Scientist: The target is a TfoX N-terminal domain-containing protein from a Bdellovibrionales bacterium: MEHFLEPLMDHPSYFSKRMFGGLAIYYEDLMVLVLTETPGDREWRGTKYNFDLWNGVLICTDRDRQPGLHENFKGLVSHPVLGKWLYLPMSDSEFESTFTQLVGAIGTNSPLIGIVPGARSKKRQTKGRKKKSGRAQRR

The starting nanobody, numbered sequentially, is: QVQLQESGGGLVQAGGSLRLSCAASGSIGSIKRSGWYRQAPGKQREFVAISSSTSIDYAGSVKGRFTISRDNAKNTVYLQMNSLEPEDTAVYYCNVIINLRDYWGQGTQVTVSA

Modelled complex:
Amino acid sequence: MEHFLEPLMDHPSYFSKRMFGGLAIYYEDLMVLVLTETPGDREWRGTKYNFDLWNGVLICTDRDRQPGLHENFKGLVSHPVLGKWLYLPMSDSEFESTFTQLVGAIGTNSPLIGIVPGARSKKRQTKGRKKKSGRAQRR
Amino acid sequence: QVQLQESGGGLVQAGGSLRLSCAASGSIGSIKRSGWYRQAPGKQREFVAISSSTSIDYAGSVKGRFTISRDNAKNTVYLQMNSLEPEDTAVYYCNVIINLRDYWGQGTQVTVSA
Repeated sequence: MEHFLEPLMDHPSYFSKRMFGGLAIYYEDLMVLVLTETPGDREWRGTKYNFDLWNGVLICTDRDRQPGLHENFKGLVSHPVLGKWLYLPMSDSEFESTFTQLVGAIGTNSPLIGIVPGARSKKRQTKGRKKKSGRAQRR
Repeated sequence: QVQLQESGGGLVQAGGSLRLSCAASGSIGSIKRSGWYRQAPGKQREFVAISSSTSIDYAGSVKGRFTISRDNAKNTVYLQMNSLEPEDTAVYYCNVIINLRDYWGQGTQVTVSA
């Protein structure tokens, strides 16, 4: 699966890091992808899926940007466990073409892909009102 | 710490224009990414326009009508909104990444009347 990343590997900001269960890919100081290569697991909390949950490409993004990714790339699904991210299962019939297109978008610094590493920071930001959010964004 | 101040919202008739501004103050650093998001009542928040140093993406519903831009000397992000439609009515939020941290504005209301 790593050979699809070759167009990015010459860039000085490219690096990868082994994580438990996957390979995290960094580009331009953001975490952009996680490659997972563990076939066979298709169930989460009693729901069975028609793709392996951990055999494919996780696209690091957020819920707000997911619609833009769906407009630009076919075959992406919401990940059943990592719901902020999108996922391209290796079983997708257009896996190679779609993965190649995702890598091209990363190489041109698409703002739809990438998150600040280690940042659960999203906070909000303004003051004065309070919006204190709850849910999945602010941790 | 960085604070975002949004301005430029308000009431406008369909077909009109508005320009939103989002000024970042506090810490000095370059904007790595910036964006505008919106949330209409009863709907999920969605991206409107987002940019990096080399690339811009727009939601399909605003493409050709809205333009994101920025002034790095003022650390300010703009959204020029033309040909406004009632469906553009929402609270608009600015987001920036500066010094590898996300910052969000408190939102500004845009209301487009028929």

Colleague: All the structures and binding effects here come from computer prediction, not from laboratory measurement.

Scientist: With Asp102→Tyr in the binder's CDR3, would you expect stronger or weaker binding?

Colleague: Stronger, by prediction. Asp102 only grazes the target's Val116 and Lys122. With tyrosine the pose shifts, and the residue hydrogen-bonds to the Val116 backbone and packs against Val116 and Ala119. An aromatic ring probably suits that nonpolar patch better than a carboxylate. This candidate becomes the parent, the best design so far and the basis for further swaps.

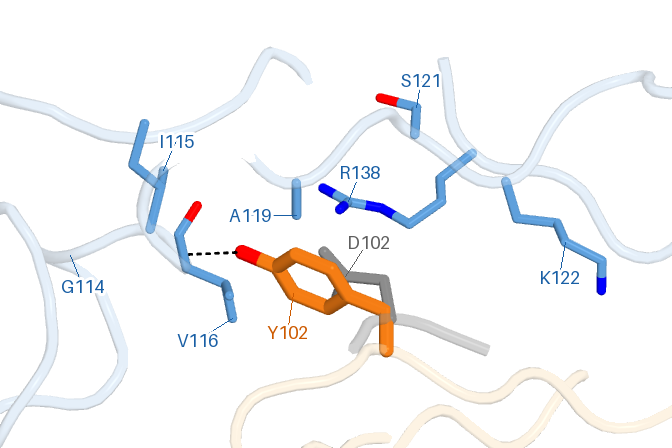
Asp102→Tyr near target Val116, Ala119 and Lys122, with the old side chain gray, the new one orange and target residues blue. Here and below, any dashes link polar atoms that lie close in one sampled model; a bond that most other predictions lack is treated as absent in the text.

Scientist: Does Ser53→Ala/Ser55→Gln, in CDR2, leave affinity intact?

Colleague: No, predicted affinity drops sharply, and no reliable pose emerges. In the parent, Ser53 just brushes the target's Asn109, while Ser55 hydrogen-bonds to the backbone of Thr108. A longer glutamine might not keep that bond, but the two swaps can't be separated. The parent stays.

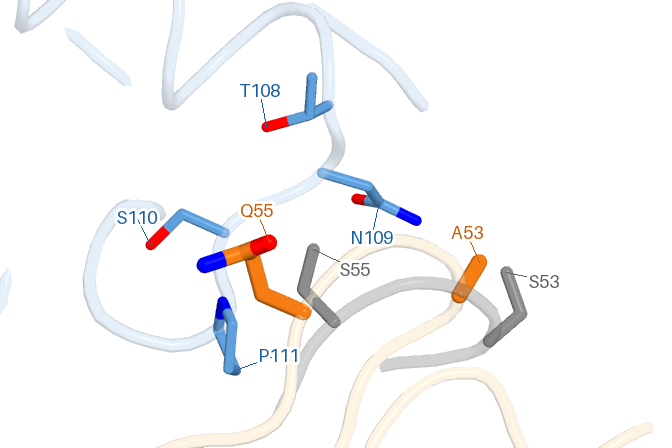
Ser53→Ala/Ser55→Gln overlaid on the parent's pose, near target Thr108 and Asn109.

Scientist: Could Lys32→Phe/Ile50→Tyr boost binding?

Colleague: No, it is predicted to reduce binding greatly, and the placement becomes uncertain. Lys32 in CDR1 bonds to the backbone of the target's Glu28 and touches Leu30. Ile50 in CDR2 nestles against the target's Arg65, Pro111 and Leu112. Losing a positive charge beside an acidic loop could hurt, as could forcing a ring into isoleucine's space.

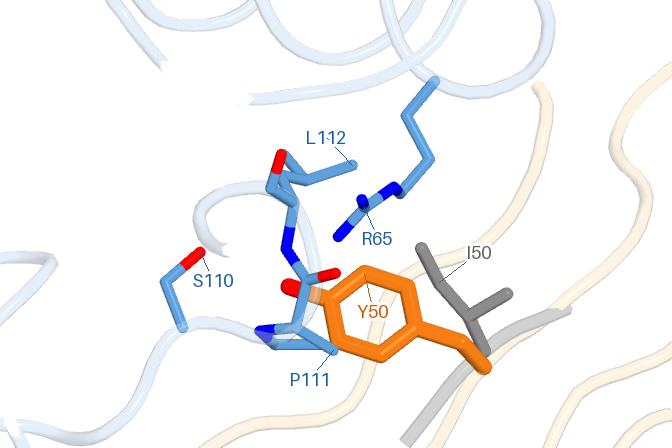
Ile50→Tyr overlaid on the parent's pose, near target Arg65, Pro111 and Leu112.

Scientist: Is the Ser51→Tyr/Thr54→Ala version a better binder than the parent?

Colleague: No, it's predicted to be far poorer, with no dependable pose. Both positions are in CDR2, where Ser51 hardly reaches the target's Pro111 and Thr54 bonds to the Thr108 backbone. Tyrosine adds considerable bulk and alanine removes a hydroxyl, but this pair alone can't tell us which matters.

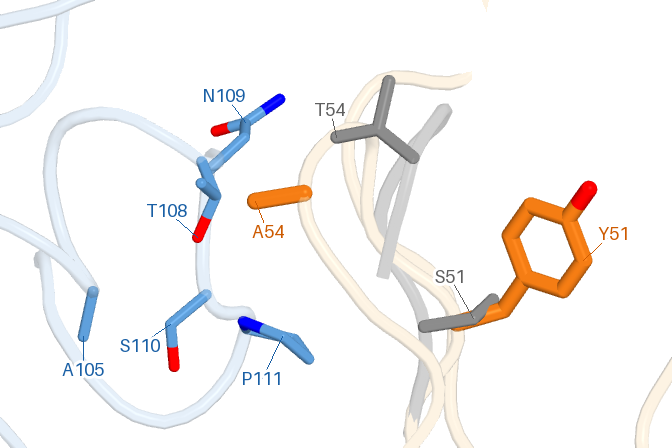
Ser51→Tyr/Thr54→Ala overlaid on the parent's pose, near target Thr108 and Pro111.

Scientist: How does Asp57→Glu look for binding?

Colleague: Promising: predicted binding improves. Asp57 in CDR2 rests against the target's Leu112, whereas glutamate reaches both Leu112 and Pro111. The charge is the same, so the extra methylene probably helps by covering more of this nonpolar surface. Glu57 joins Tyr102 in the new parent.

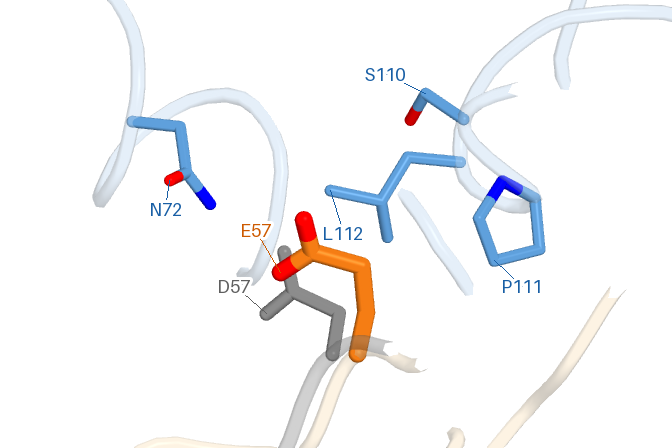
Asp57→Glu near target Asn72, Pro111 and Leu112.

Scientist: Would you call the result of Thr54→Leu stronger or weaker?

Colleague: Neither; the prediction is comparable to before. Leucine gives up threonine's hydrogen bond to the target's Thr108 backbone and instead lies against Thr108 and Asn109. The packing may offset the loss, or the bond may be worth little. Either way, that hydroxyl looks dispensable. The parent keeps Thr54.

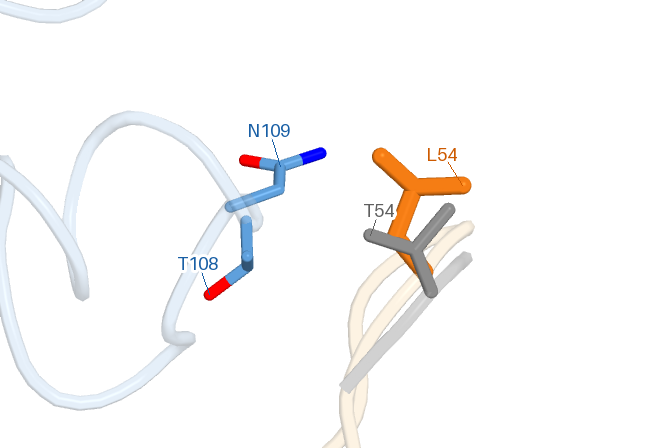
Thr54→Leu near target Thr108 and Asn109.

Scientist: Does affinity survive Ser52→Asp in CDR2?

Colleague: No, computed affinity falls steeply, and the binder has no convincing placement. Ser52 sits against the target's Asn109 and hydrogen-bonds to its backbone. If that bond is to the carbonyl oxygen, aspartate would replace a donor with a negative charge that cannot donate, a plausible reason for the loss.

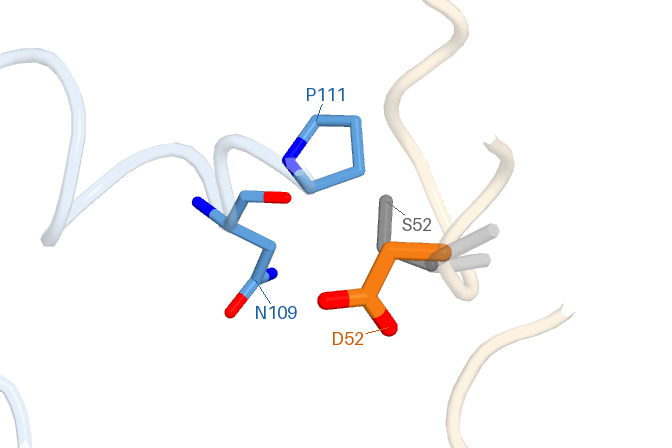
Ser52→Asp near target Asn109 and Pro111.

Scientist: Could Leu100→Gly strengthen binding?

Colleague: No, modelled binding weakens severely, and the pose is left unresolved. Leu100 in CDR3 leans on the target's Asp29. Glycine removes that side chain and makes the backbone more flexible, so it may cost both the contact and the loop's shape.

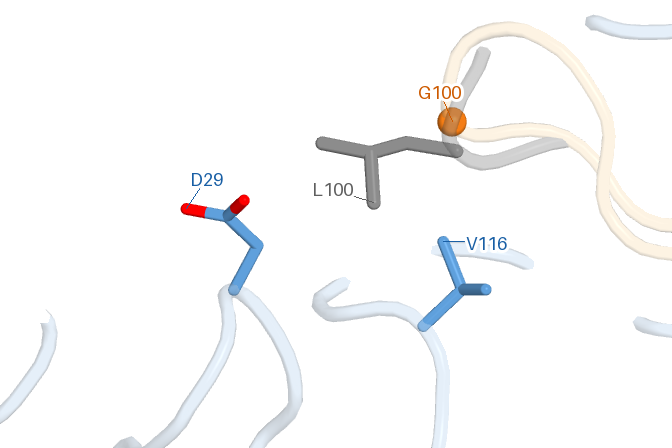
Leu100→Gly overlaid on the parent's pose, near target Asp29 and Val116.

Scientist: Does Glu57→Asp/Tyr103→Thr make a better binder than the parent?

Colleague: No, a much poorer one in the prediction. Asp57 keeps the target's Leu112 but loses Pro111. Elsewhere, the Ser55 bond to Thr108 and the Leu100 contact with Asp29 disappear. Position 103 in CDR3 makes no consistent target contact with either side chain. Undoing the earlier glutamate gain probably explains part of this, and Tyr103 may support the loop indirectly.

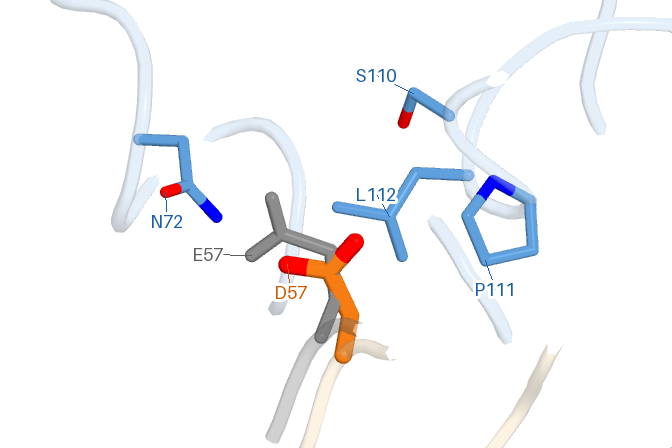
Glu57→Asp near target Pro111 and Leu112.

Scientist: How does Arg33→Tyr, in CDR1, look?

Colleague: Poor; predicted binding deteriorates. Arg33 packs against the target's Leu30 and Pro111 and hydrogen-bonds to the backbones of Ser110 and Ile113, though it lies near the like-charged Arg65. Tyrosine keeps the packing and removes the charge conflict, but loses both bonds. Those bonds apparently outweigh the repulsion, so Arg33 stays.

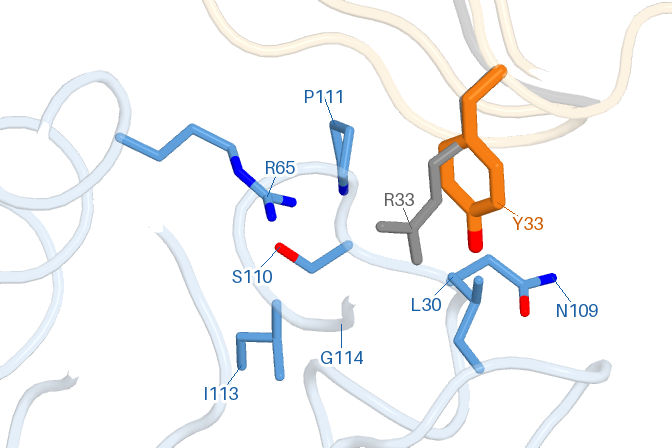
Arg33→Tyr near target Leu30, Arg65, Ser110, Pro111 and Ile113.

Scientist: With Ser52→Trp/Tyr102→Trp, would binding be stronger or weaker?

Colleague: Much weaker, the prediction says, and no trustworthy pose remains. The parent has Ser52 bonded to the target's Asn109 backbone, and Tyr102 bonded to Val116 while covering Val116 and Ala119. A broad, rigid indole could disturb either arrangement, so neither swap can be singled out.

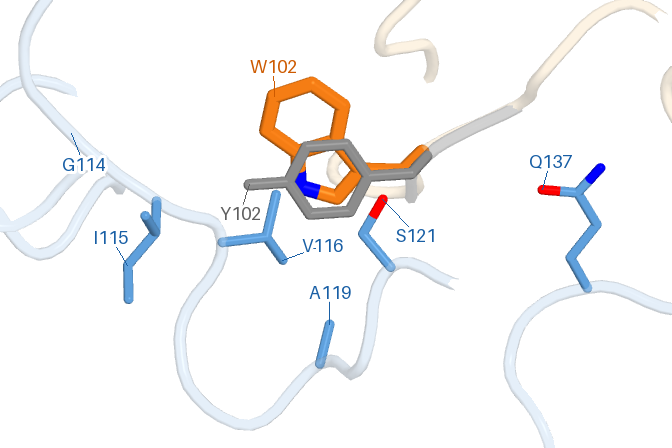
Tyr102→Trp overlaid on the parent's pose, near target Val116 and Ala119.

Scientist: Does Arg33→Met/Arg101→Val preserve affinity?

Colleague: No, modelled affinity drops a long way, with the binding position left in doubt. Methionine can't supply Arg33's side-chain hydrogen bonds to the target's Ser110 and Ile113, which fits the tyrosine result. Arg101 in CDR3 has no stable target contact, so the contacts don't show what valine contributes.

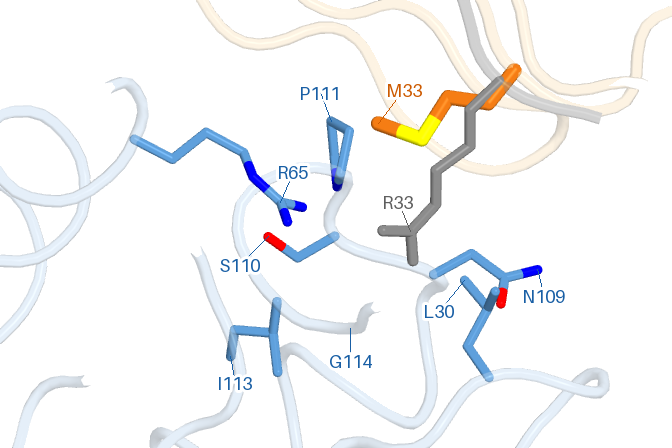
Arg33→Met overlaid on the parent's pose, near target Ser110, Pro111 and Ile113.

Scientist: Could Arg33→Tyr/Leu100→Arg boost binding?

Colleague: No, it is expected to cut binding drastically, with no credible pose. Tyr33 alone is a milder predicted setback and still docks, so Arg100 seems to add harm, at least in this combination. Although Leu100 touches the target's acidic Asp29, an opposite charge brings no rescue. Leucine's shape may matter more.

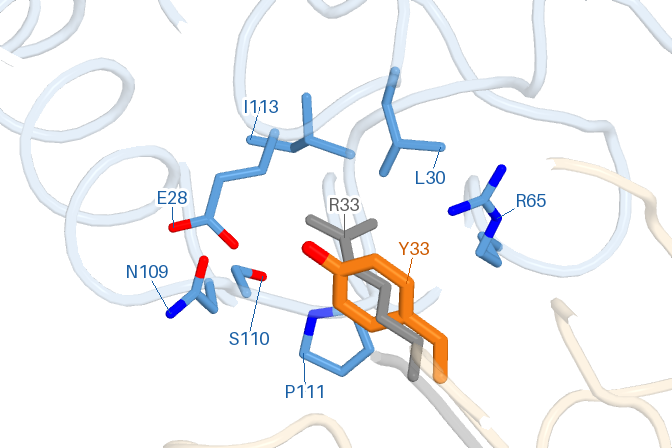
Arg33→Tyr near target Leu30, Ser110, Pro111 and Ile113.

Scientist: Is Lys32→Arg/Ile50→Phe an improvement on the parent?

Colleague: No, it's expected to bind far more poorly, and it can't be placed reliably. In this parent, Lys32 forms a salt bridge and a backbone bond with the target's Glu28, while Ile50 fits against Arg65, Pro111 and Leu112. Keeping the positive charge isn't enough here. Both candidates with a ring at 50 fare badly, which suggests crowding, but both also change Lys32.

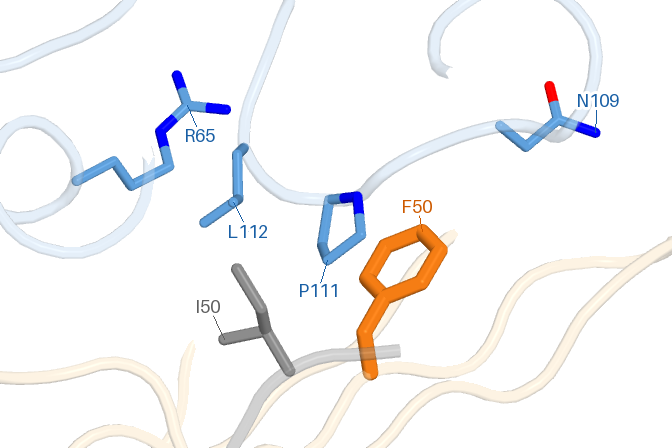
Ile50→Phe near target Arg65, Pro111 and Leu112.

Scientist: How does Ser55→Asn look for binding?

Colleague: Unremarkable, with predicted binding about unchanged. Asparagine keeps the hydrogen bond to the target's Thr108 backbone and adds contact with Pro111, to no evident benefit. A short polar side chain seems sufficient, and the parent retains serine.

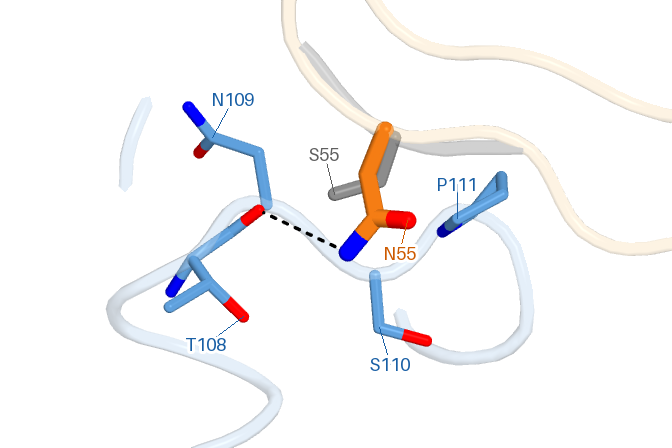
Ser55→Asn near target Thr108 and Pro111.

Scientist: Would Ser52→Arg give a stronger or weaker binder?

Colleague: Far weaker by prediction, without a well-defined pose. Arginine can donate hydrogen bonds, but its large, charged end may not fit where serine meets the target's Asn109 backbone. Together with the aspartate result, this suggests that the site tolerates charge of either sign poorly.

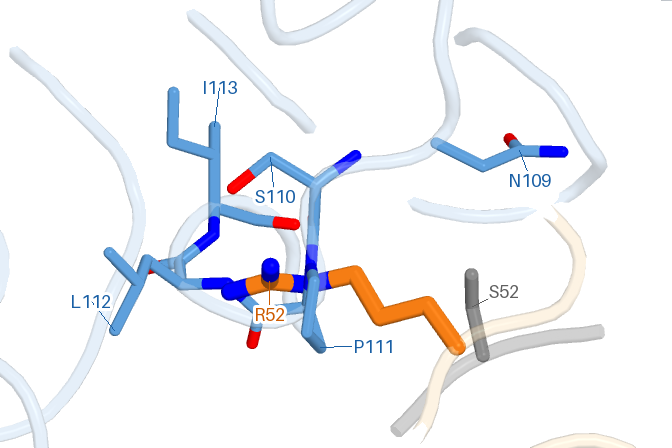
Ser52→Arg overlaid on the parent's pose, near target Asn109, Ser110 and Pro111.

Scientist: Does Tyr102→Leu leave affinity intact?

Colleague: No, predicted affinity drops heavily. Tyrosine bonds to the target's Val116 backbone and packs against Val116 and Ala119, whereas leucine only skims Val116. The pose shifts, and Ser55 loses its bond to Thr108. Being nonpolar appears insufficient here; tyrosine's reach, ring and hydrogen bonding probably work together.

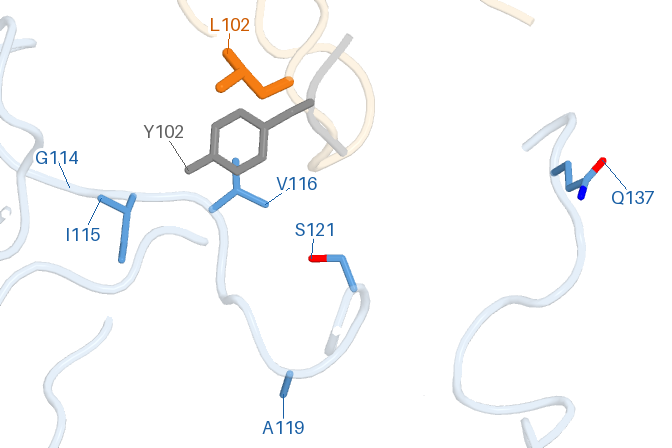
Tyr102→Leu near target Val116 and Ala119.

Scientist: Could Ser52→Gln/Thr54→Gly boost binding?

Colleague: Yes, it is predicted to. Gln52 keeps the bond to the target's Asn109 backbone, adds one to Ser110 and packs against Pro111. Gly54 gives up the Thr108 bond and has no lasting contact. The pose shifts, bringing Ser53 against Asn109, while Arg33 gains a bond to the Gly114 backbone and loses its Ser110 bond and its packing on Leu30 and Pro111.

A neutral, flexible amide may suit these backbone groups, so length alone can't explain the earlier losses at 52. Glycine may help the loop adjust, however, and neither swap appears alone. Both are carried forward.

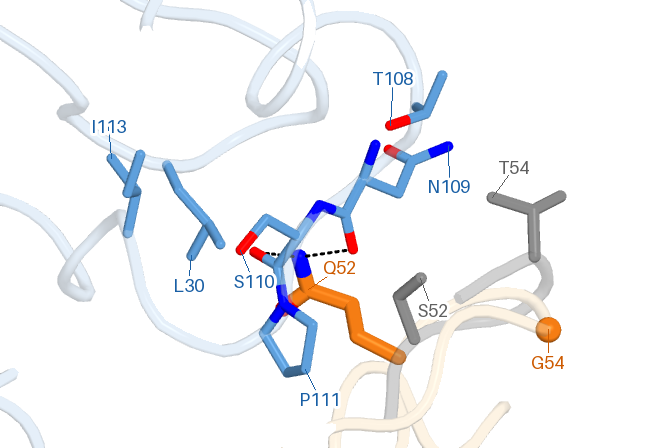
Ser52→Gln/Thr54→Gly near target Thr108, Asn109, Ser110 and Pro111.

Scientist: Which design is best overall?

Colleague: That last candidate, which carries Ser52→Gln/Thr54→Gly/Asp57→Glu/Asp102→Tyr. It is predicted to bind far better than the starting nanobody, with a confidently modelled interface. Its sequence is: QVQLQESGGGLVQAGGSLRLSCAASGSIGSIKRSGWYRQAPGKQREFVAISQSGSIEYAGSVKGRFTISRDNAKNTVYLQMNSLEPEDTAVYYCNVIINLRYYWGQGTQVTVSA

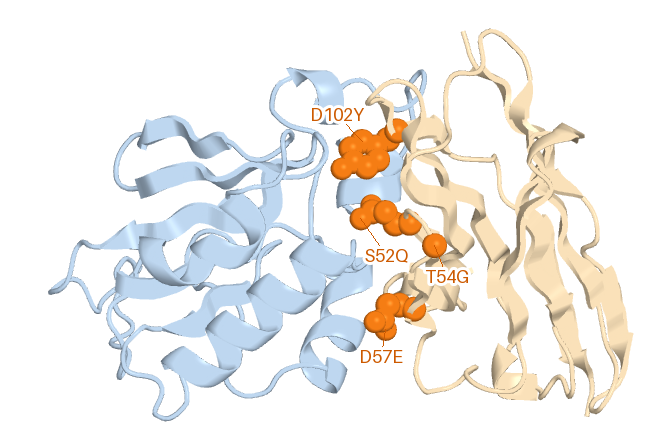
The final complex, with the target pale blue, the binder pale orange and the side chains that differ from the start shown as orange spheres.

Scientist: So what does this target want from a binder?

Colleague: The predictions favor hydrogen bonds to the backbone of its Thr108 to Val116 stretch, backed by packing on Pro111, Leu112 and Val116. On the binder, that means a neutral donor at 52, best seen as glutamine paired with Gly54, a short polar residue at 55, arginine at 33 and tyrosine at 102. At 57 they favor glutamate, which covers Pro111 and Leu112 and, in the final design, bonds to the target's Asn72. Position 54 is more forgiving.

They also favor keeping Leu100 against the target's Asp29 and, on evidence from paired swaps only, Lys32 by Glu28 and Ile50 against Arg65 and Pro111. The binder's framework residues Tyr37, Arg45 and Phe47 gather around the target's Asp64, with Arg45 forming a salt bridge, and Ile97 in CDR3 rests on Val116. Those positions are never varied, so their preferences are unknown.

The predictions argue against charge at 52, glycine at 100, leucine or aspartate at 102, and giving up Arg33's hydrogen bonding. Bulky aromatics at 50 to 52 also look risky, though each appears only alongside another swap.